# An antibody Fv against ribonuclease VapC

Target, ribonuclease VapC from Pseudomonadota: MTATPCVVDTSAWVEWLAGTTLGAQVAEHFPDKSRWIVPTLVQFELSKWLLREVGEDKADQVIAFSQKCVVVPLDTRIALLAVEMHREYKLATADAIVYATARHHGATLLTCDAHFQGLPHVTFLAKTGPKD

Starting Fv, each chain numbered sequentially: VH: EVQLLESGGGLVQPGGSLRLSCAASGFTLRDFVLAWVRQAPGKGLEWVSLLLRSGRAKYYADSVKGRFTISRDNSKNTLFLQMNRLRVEDTAVYFCVRQPEYKRGGFELWGRGTLVTVSS VL: DIQMTQSPSTLSASVGDRVTMTCRASQTTYFSLAWYQQKPGKAPKLLIYQASNLASGIPSRFSGSGSGTEFTLTISSLQPDDVATYYCQQGFLRYTFGLGTKVEIK

Co-folded model of the target and the binder:
Amino acid sequence: MTATPCVVDTSAWVEWLAGTTLGAQVAEHFPDKSRWIVPTLVQFELSKWLLREVGEDKADQVIAFSQKCVVVPLDTRIALLAVEMHREYKLATADAIVYATARHHGATLLTCDAHFQGLPHVTFLAKTGPKD
Amino acid sequence: EVQLLESGGGLVQPGGSLRLSCAASGFTLRDFVLAWVRQAPGKGLEWVSLLLRSGRAKYYADSVKGRFTISRDNSKNTLFLQMNRLRVEDTAVYFCVRQPEYKRGGFELWGRGTLVTVSS
Amino acid sequence: DIQMTQSPSTLSASVGDRVTMTCRASQTTYFSLAWYQQKPGKAPKLLIYQASNLASGIPSRFSGSGSGTEFTLTISSLQPDDVATYYCQQGFLRYTFGLGTKVEIK
């Protein structure tokens, strides 16, 4: 089980980086870096958010960390699979690409995004706590 | 000359409210990640709250979550900390801090602090 | 939350001594470890960021090292001006400080 590759989507990265209680749960599910698949779309989403919200220094640190993992670009094979995932599961474009990356590599998807809840090979960790 | 200046501290009874202000000069608050750090008399430092650049993403220490609200008024170049349902353990000097925009870490700019005393 | 344990709580040394203090995290830290100096009645001052980088205007006798769970601040030759309390801090968006190490001259 610990040998199975894992894609960690942006929502799970953000919880971990934010240091929330949910982020601690996310960290318990992290694979070794050699089995940690990072889609380049996740790098884009993380960098965009970090540059906007916290600045270049923290963005550079997170991207450098991700480069020690298994970085996977969006190629034609994954792009076409993402079209199928979009249609079948009604996933938005970015979610479909991330899910297709996991499916193509035989990986589980670790996420805090409810859009993935109940999909095959997804570990969904829900935010807990009272409503606003 | 770049500086932060806190104000609004004072004596308040338990259960009361107080609003701290932090005026920035020499730079625009909107461009920076901002925070509050406090220090009880004779004690160590405790991070209280963080405000990201957009002003929408906010983080709080568990000890103050639900009672304190960090905010910013860009037109006044001023950061605020609204403190409600104050407790004796909230007694501290409160520092306003800034994180650097580029290629540096940590809290590099500190105000001189404002004392909040919560006492019956 | 990650707990930060600093040791020793108080450190006494002579001028010119090499001084070290440690900060240990309850879990592996991957990002932003900082050290601060605070003199009585003053705001803290950043000494070290990202575990080992010297902040602007800080004397070269200060250095930081470590990664993962264990971090060290070193003063290569203690000066009277270095009498202060020193704090470590970890965090990316939520922060935890150590309880501090008070440095005194014998």
């Amino acid at each position: 089980m610990t040998a199975t590759p894992c894609v960690v989507d942006t929502s799970a990265w953000v919880e971990w980086l934010a240091g929330t209680t949910l982020g601690a749960q996310v960290a318990e599910h992290f694979p070794d870096k050699s089995r940690w698949i990072v889609p380049t779309l996740v790098q884009f989403e993380l960098s965009k958010w970090l540059l906007r919200e916290v600045g270049e220094d923290k963005a550079d640190q997170v991207i450098a960390f991700s480069q020690k993992c298994v970085v996977v670009p969006l190629d034609t094979r994954i792009a076409l699979l993402a079209v199928e995932m979009h249609r079948e599961y009604k996933l938005a474009t970015a979610d479909a690409i991330v899910y297709a990356t996991a499916r193509h590599h035989g990986a589980t998807l670790l996420t805090c995004d409810a859009h993935f809840q109940g999909l095959p090979h997804v570990t969904f960790l829900a935010k807990t706590g009272p409503k606003d | 000359e770049v500086q932060l200046l806190e104000s609004g501290g004072g004596l308040v009874q338990p259960g009361g409210s107080l609003r701290l202000s932090c005026a920035a000069s020499g730079f625009t608050l909107r461009d920076f990640v901002l925070a509050w750090v406090r220090q009880a008399p004779g004690k160590g430092l405790e991070w209280v709250s963080l405000l990201l650049r957009s002003g929408r993403a906010k983080y709080y220490a568990d000890s103050v979550k639900g009672r304190f609200t960090i905010s910013r008024d860009n037109s006044k170049n001023t950061l605020f900390l609204q403190m409600n349902r104050l407790r004796v353990e909230d007694t501290a000097v409160y520092f306003c801090v800034r994180q650097p925009e580029y290629k540096r870490g940590g809290f590099e700019l500190w105000g001189r602090g404002t004392l909040v005393t919560v006492s019956s | 939350d990650i707990q930060m344990t600093q040791s020793p709580s108080t450190l006494s040394a002579s001028v010119g001594d090499r001084v070290t203090m440690t900060c240990r995290a309850s879990q592996t830290t991957y990002f932003s470890l900082a050290w601060y100096q605070q003199k009585p009645g003053k705001a803290p001052k950043l000494l070290i960021y990202q575990a080992s980088n010297l902040a602007s205007g800080i004397p070269s006798r200060f250095s930081g090292s470590g990664s993962g769970t264990e971090f060290t601040l070193t003063i290569s030759s203690l000066q009277p001006d270095d009498v202060a309390t020193y704090y470590c801090q970890q965090g990316f968006l939520r922060y935890t400080f150590g309880l501090g190490t008070k440095v005194e001259i014998k």

All structures and binding outcomes here were computed, not measured.

## CDR-H2 and CDR-L3

With heavy-chain L52H+S54Y, predicted binding deteriorated sharply from that of the starting design. Leu52 had packed against target Glu53 and Val54, while Ser54 hydrogen-bonded to Glu53 through both side chain and backbone. The variant could not be placed reliably, so crowding by the new rings was only a possible explanation.

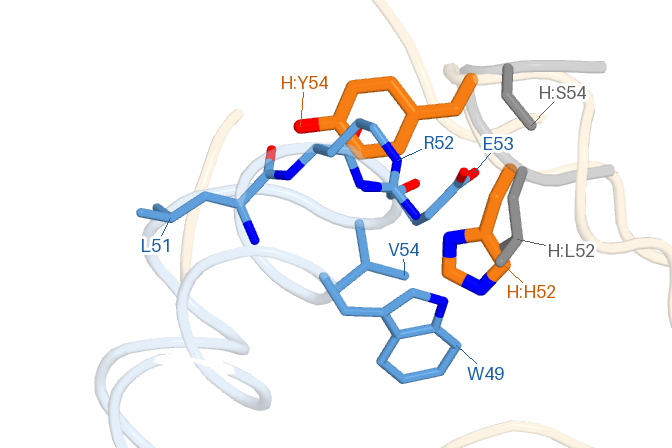
Heavy-chain L52H+S54Y overlaid on the earlier pose near target Glu53 and Val54, with old side chains gray, new ones orange and target residues blue. Each close-up shows one of several predicted models, with close polar atoms joined by dashes; a bond that most other predictions lack is treated as absent in the text.

Once light-chain F92D+L93Y was in the sequence, expected affinity was much lower. Phe92 had lain against target Leu17, Leu50, Lys58 and Val62, and Leu93 against Ala18 and Trp49. No dependable pose emerged, but a carboxylate would plausibly be costly in such nonpolar surroundings.

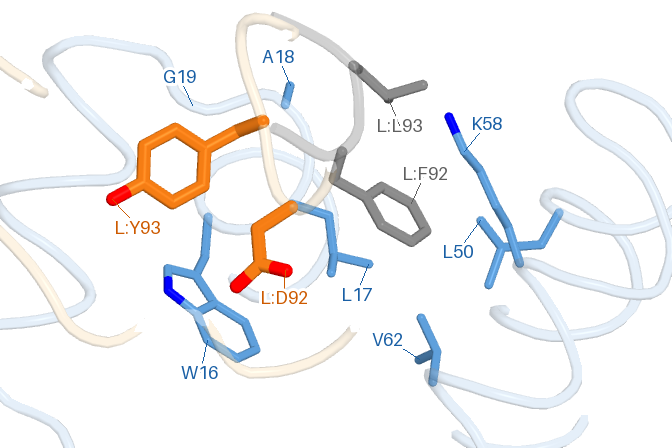
Light-chain F92D+L93Y overlaid on the earlier pose near target Leu17, Ala18, Leu50, Lys58 and Val62.

Heavy-chain L52W+Q99T was a probable impairment. Trp52 kept the leucine's contacts and also reached target Ala18 and Trp49. However, Thr99 lost the glutamine's hydrogen bond to target Lys58, as did the unchanged light-chain Tyr95. The added packing apparently did not compensate.

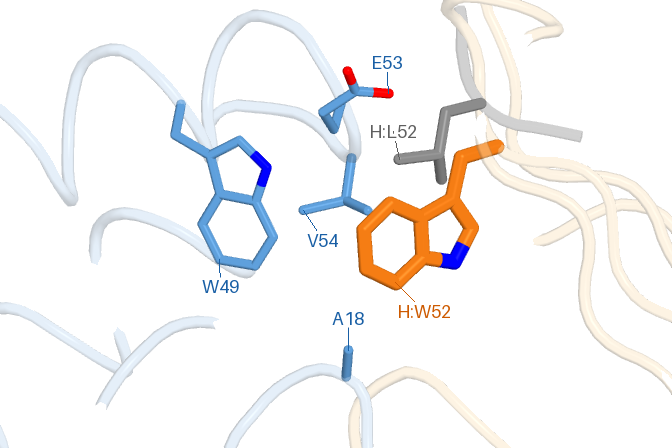
Heavy-chain L52W with target Ala18, Trp49, Glu53 and Val54.

The computed verdict on heavy-chain R53L + light-chain F92R was strongly detrimental. Arg53 had packed against target Glu53 and hydrogen-bonded to the backbones of Leu51 and Glu53. Leucine has no side-chain donor, and Arg92 would bring positive charge near target Lys58, but the pose was too uncertain to confirm either problem.

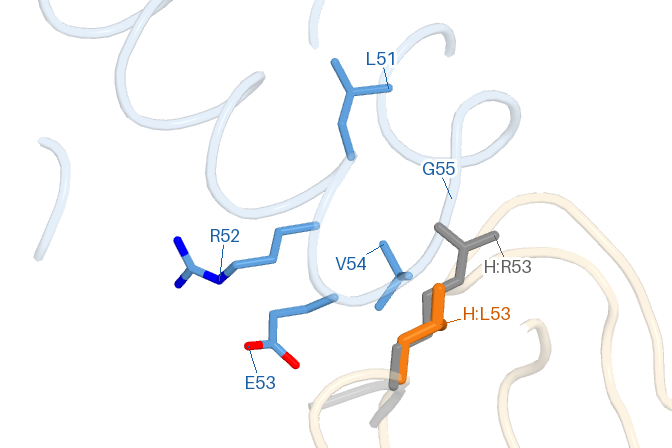
Heavy-chain R53L overlaid on the earlier pose near target Leu51, Arg52 and Glu53.

With heavy-chain R53L + light-chain F92L, modelled binding again deteriorated sharply, leaving no trustworthy pose. Keeping light-chain position 92 hydrophobic was therefore not enough, although the cost could have come from losing the arginine, the aromatic ring or both.

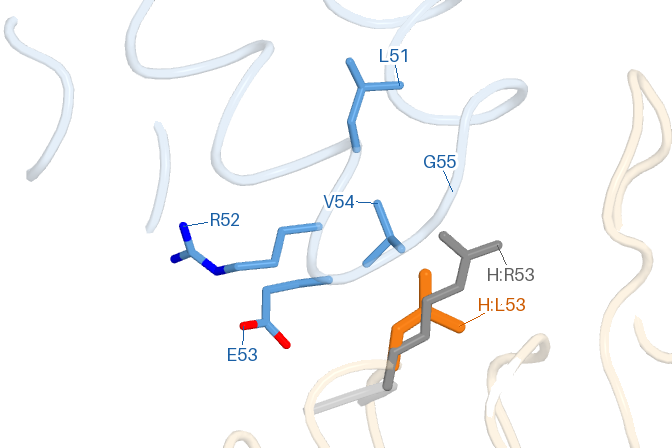
Heavy-chain R53L with target Leu51, Arg52 and Glu53.

## CDR-L1, CDR-H3 and their neighbours

Once heavy-chain G106S + light-chain Y30D was in place, predicted affinity was lower. Heavy-chain position 106 made no lasting contact either way. Tyr30 had packed against target Trp16 and Phe65, whereas Asp30 reached only Phe65, which light-chain Phe31 no longer touched. A small, charged residue seemed a poor cover for these rings.

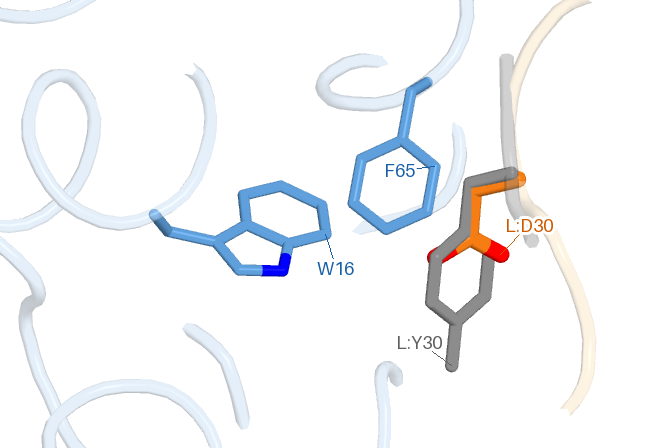
Light-chain Y30D with target Trp16 and Phe65.

Heavy-chain A57T+R104G was a probable improvement and replaced the starting design as the running best. Thr57, like the alanine, only grazed target Glu53. Arg104 had scarcely reached target Asp57, but Gly104 formed a backbone hydrogen bond to it. Glycine's flexibility may have let the loop settle closer, though the mutations were not tested separately.

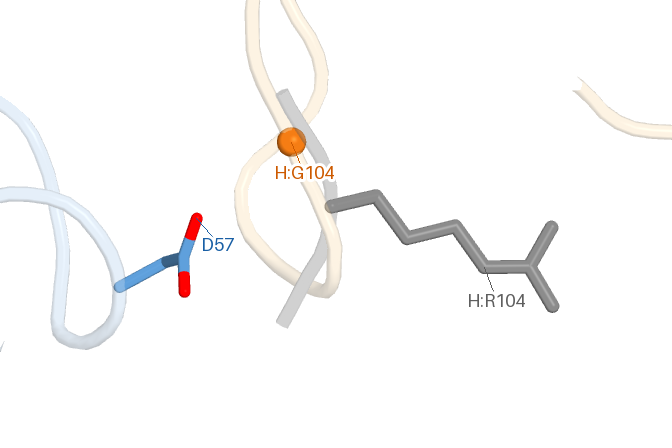
Heavy-chain R104G with target Asp57.

The computed verdict on heavy-chain Y59R + light-chain F31I was strongly detrimental relative to the new running best. Arg59 exchanged the tyrosine's packing on target Ala18 for a hydrogen bond to its backbone. Phe31 had spanned target Trp16, Leu17, Gln61, Val62 and Phe65, while Ile31 kept only Trp16. This suggested that the patch needed a broad ring as well as hydrophobicity.

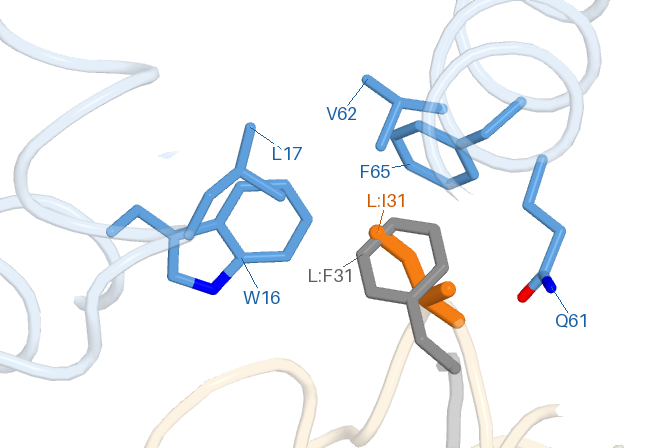
Light-chain F31I with target Trp16, Leu17, Gln61, Val62 and Phe65.

## Around target Glu53 and Gly19

With heavy-chain L52I+S54G, predicted binding deteriorated. Ile52 still packed against target Glu53 and Val54, but Gly54 lost both of the serine's hydrogen bonds to Glu53, and heavy-chain Arg53 lost packing too. The serine had probably helped hold this loop against the target.

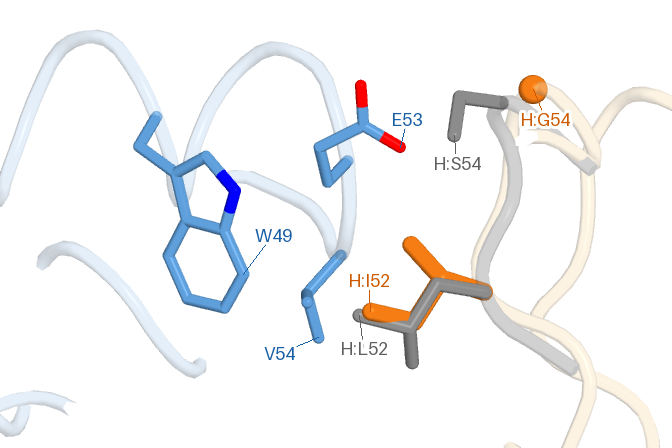
Heavy-chain L52I+S54G with target Trp49, Glu53 and Val54.

Once heavy-chain T57A + light-chain R94H was in the sequence, expected affinity was higher, and this variant became the running best, retaining heavy-chain Gly104. The restored Ala57 made no persistent contact. Arg94 had packed along target Ala18, Gly19 and Thr20, whereas His94 kept just the packing on Gly19 and the hydrogen bond to its backbone. The contacts did not explain the gain.

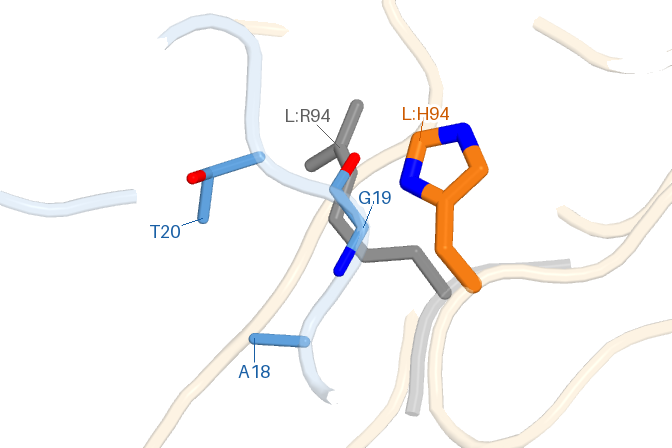
Light-chain R94H with target Ala18, Gly19 and Thr20.

## The light chain's hydrophobic contacts

Heavy-chain S54A + light-chain F31R was a probable severe impairment. Ala54 kept the backbone hydrogen bond to target Glu53 but lacked the hydroxyl for the other. Arg31 held none of the phenylalanine's contacts, presumably because a flexible, charged side chain suited that largely nonpolar patch poorly.

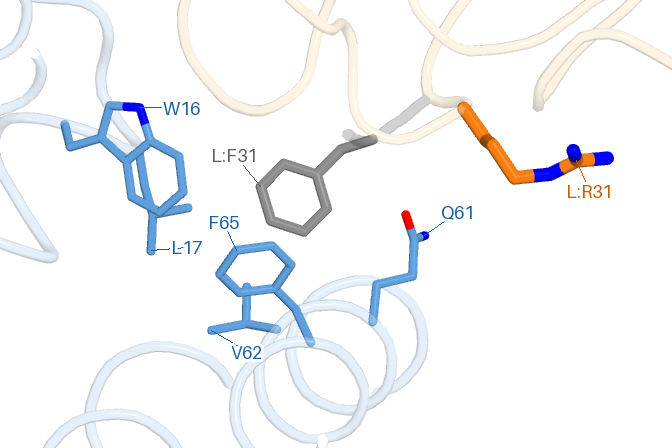
Light-chain F31R with target Trp16, Leu17, Gln61, Val62 and Phe65.

The computed verdict on heavy-chain A57T + light-chain L93F was strongly detrimental. Thr57 merely brushed target Trp49 and Glu53. Phe93 kept the leucine's contacts with target Leu17, Ala18 and Trp49 and added Leu50 and Val54. Meanwhile, light-chain Phe92 lost Leu50, and heavy-chain Lys103 lost a backbone hydrogen bond to target Asp57. The larger ring may have shifted the fit.

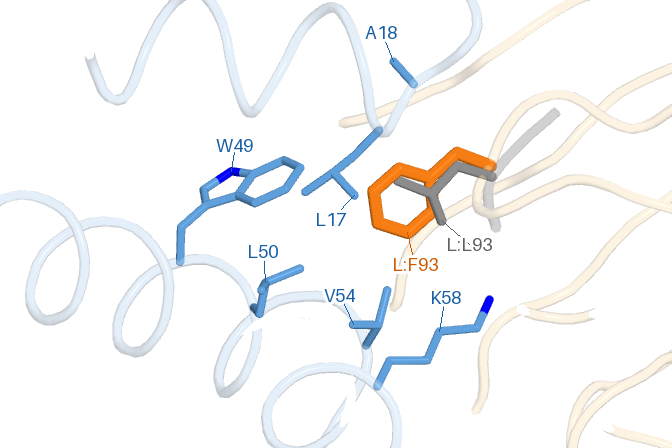
Light-chain L93F with target Leu17, Ala18, Trp49, Leu50 and Val54.

With heavy-chain E101Q + light-chain L93F, modelled binding deteriorated. Gln101 grazed target Gly55, where the glutamate had made no stable contact. Phe93 gained target Val54 but gave up Leu17, and the heavy-chain Lys103 bond again disappeared. The recurrence pointed to the phenylalanine without isolating it.

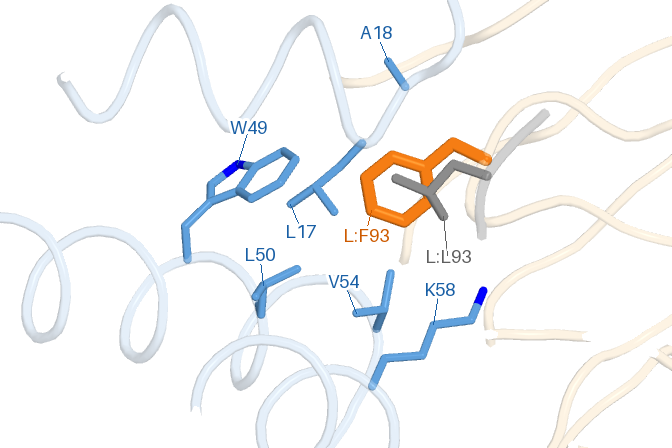
Light-chain L93F with target Leu17, Ala18, Trp49 and Val54.

Once heavy-chain G104E + light-chain F92V was in place, predicted affinity was much lower. Gly104's backbone had bonded to target Asp57 and Gln61, but Glu104 hardly reached Asp57, perhaps repelled by its like charge. Val92 retained target Leu17 and Lys58 but lost Leu50 and Val62. Hydrogen bonds to Lys58 from heavy-chain Gln99, light-chain Tyr95 and the backbone at light-chain 92 also vanished. New light-chain bonds from Ser32 and Gln50 evidently did not offset this.

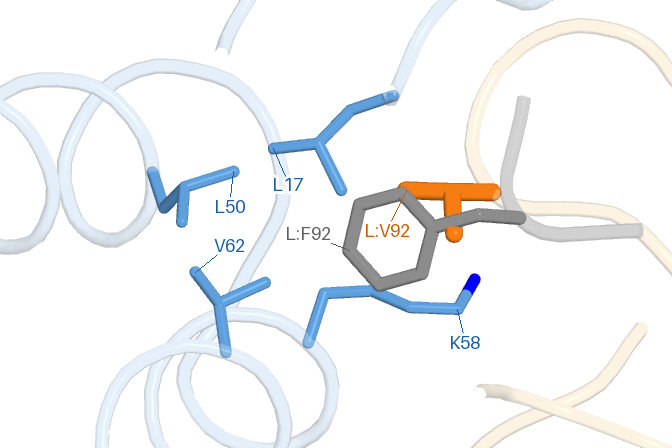
Light-chain F92V with target Leu17, Leu50, Lys58 and Val62.

Heavy-chain L52A + light-chain Y30T was a probable impairment. Thr30 still touched target Trp16 and Phe65, though with a smaller side chain. Ala52 kept target Glu53 but lost Val54, and heavy-chain Ser54 and Lys103 lost their backbone hydrogen bonds. Shortening these side chains may have loosened the wider interface.

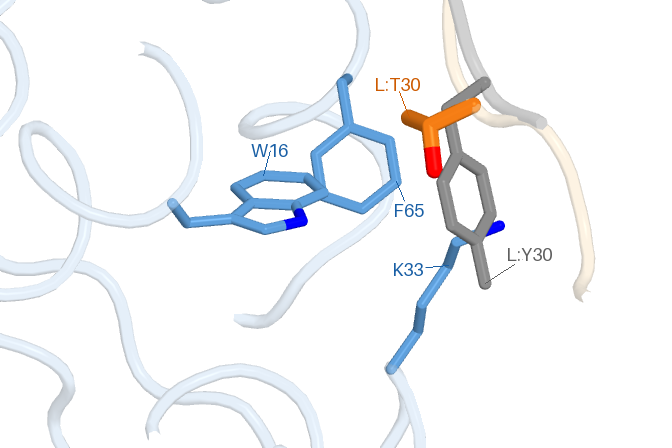
Light-chain Y30T with target Trp16, Lys33 and Phe65.

## What the target favored

The best design overall carried heavy-chain R104G + light-chain R94H. It was predicted to bind far better than the start, with moderate confidence in its modelled interface.

Its sequence: VH: EVQLLESGGGLVQPGGSLRLSCAASGFTLRDFVLAWVRQAPGKGLEWVSLLLRSGRAKYYADSVKGRFTISRDNSKNTLFLQMNRLRVEDTAVYFCVRQPEYKGGGFELWGRGTLVTVSS VL: DIQMTQSPSTLSASVGDRVTMTCRASQTTYFSLAWYQQKPGKAPKLLIYQASNLASGIPSRFSGSGSGTEFTLTISSLQPDDVATYYCQQGFLHYTFGLGTKVEIK

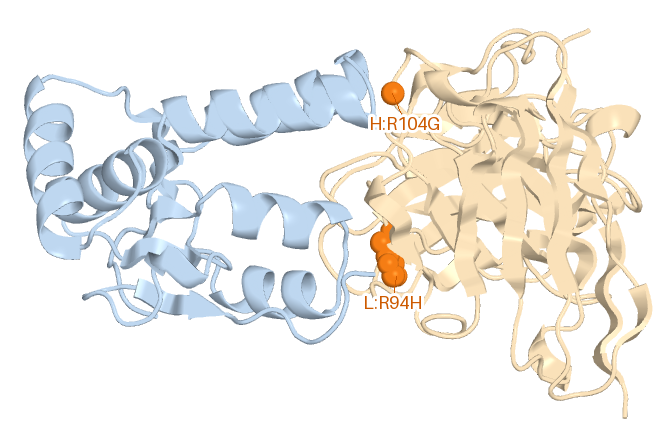
The final complex, with the target pale blue, the binder pale orange and the side chains of heavy-chain R104G + light-chain R94H as orange spheres.

Because mutations came in pairs, preferences at single positions remained inferences. On the light chain, the predictions favored aromatic residues at 30, 31 and 92, covering the patch formed by target Trp16, Leu17, Leu50, Val62 and Phe65. They also favored leucine at 93 beside target Trp49, and histidine at 94 against target Gly19.

On the heavy chain, they favored Leu52 against target Val54, Arg53 and Ser54 bonding around target Glu53, and Tyr59 on target Ala18. Glycine at 104 appeared to let the CDR-H3 backbone engage target Asp57 and Gln61, while heavy-chain Gln99 and light-chain Tyr95 supplied hydrogen bonds to target Lys58.

The predictions argued against charged or smaller replacements for the light-chain aromatics, rings at heavy-chain 52 or light-chain 93, an acid at heavy-chain 104, and extra packing that came at the expense of existing hydrogen bonds.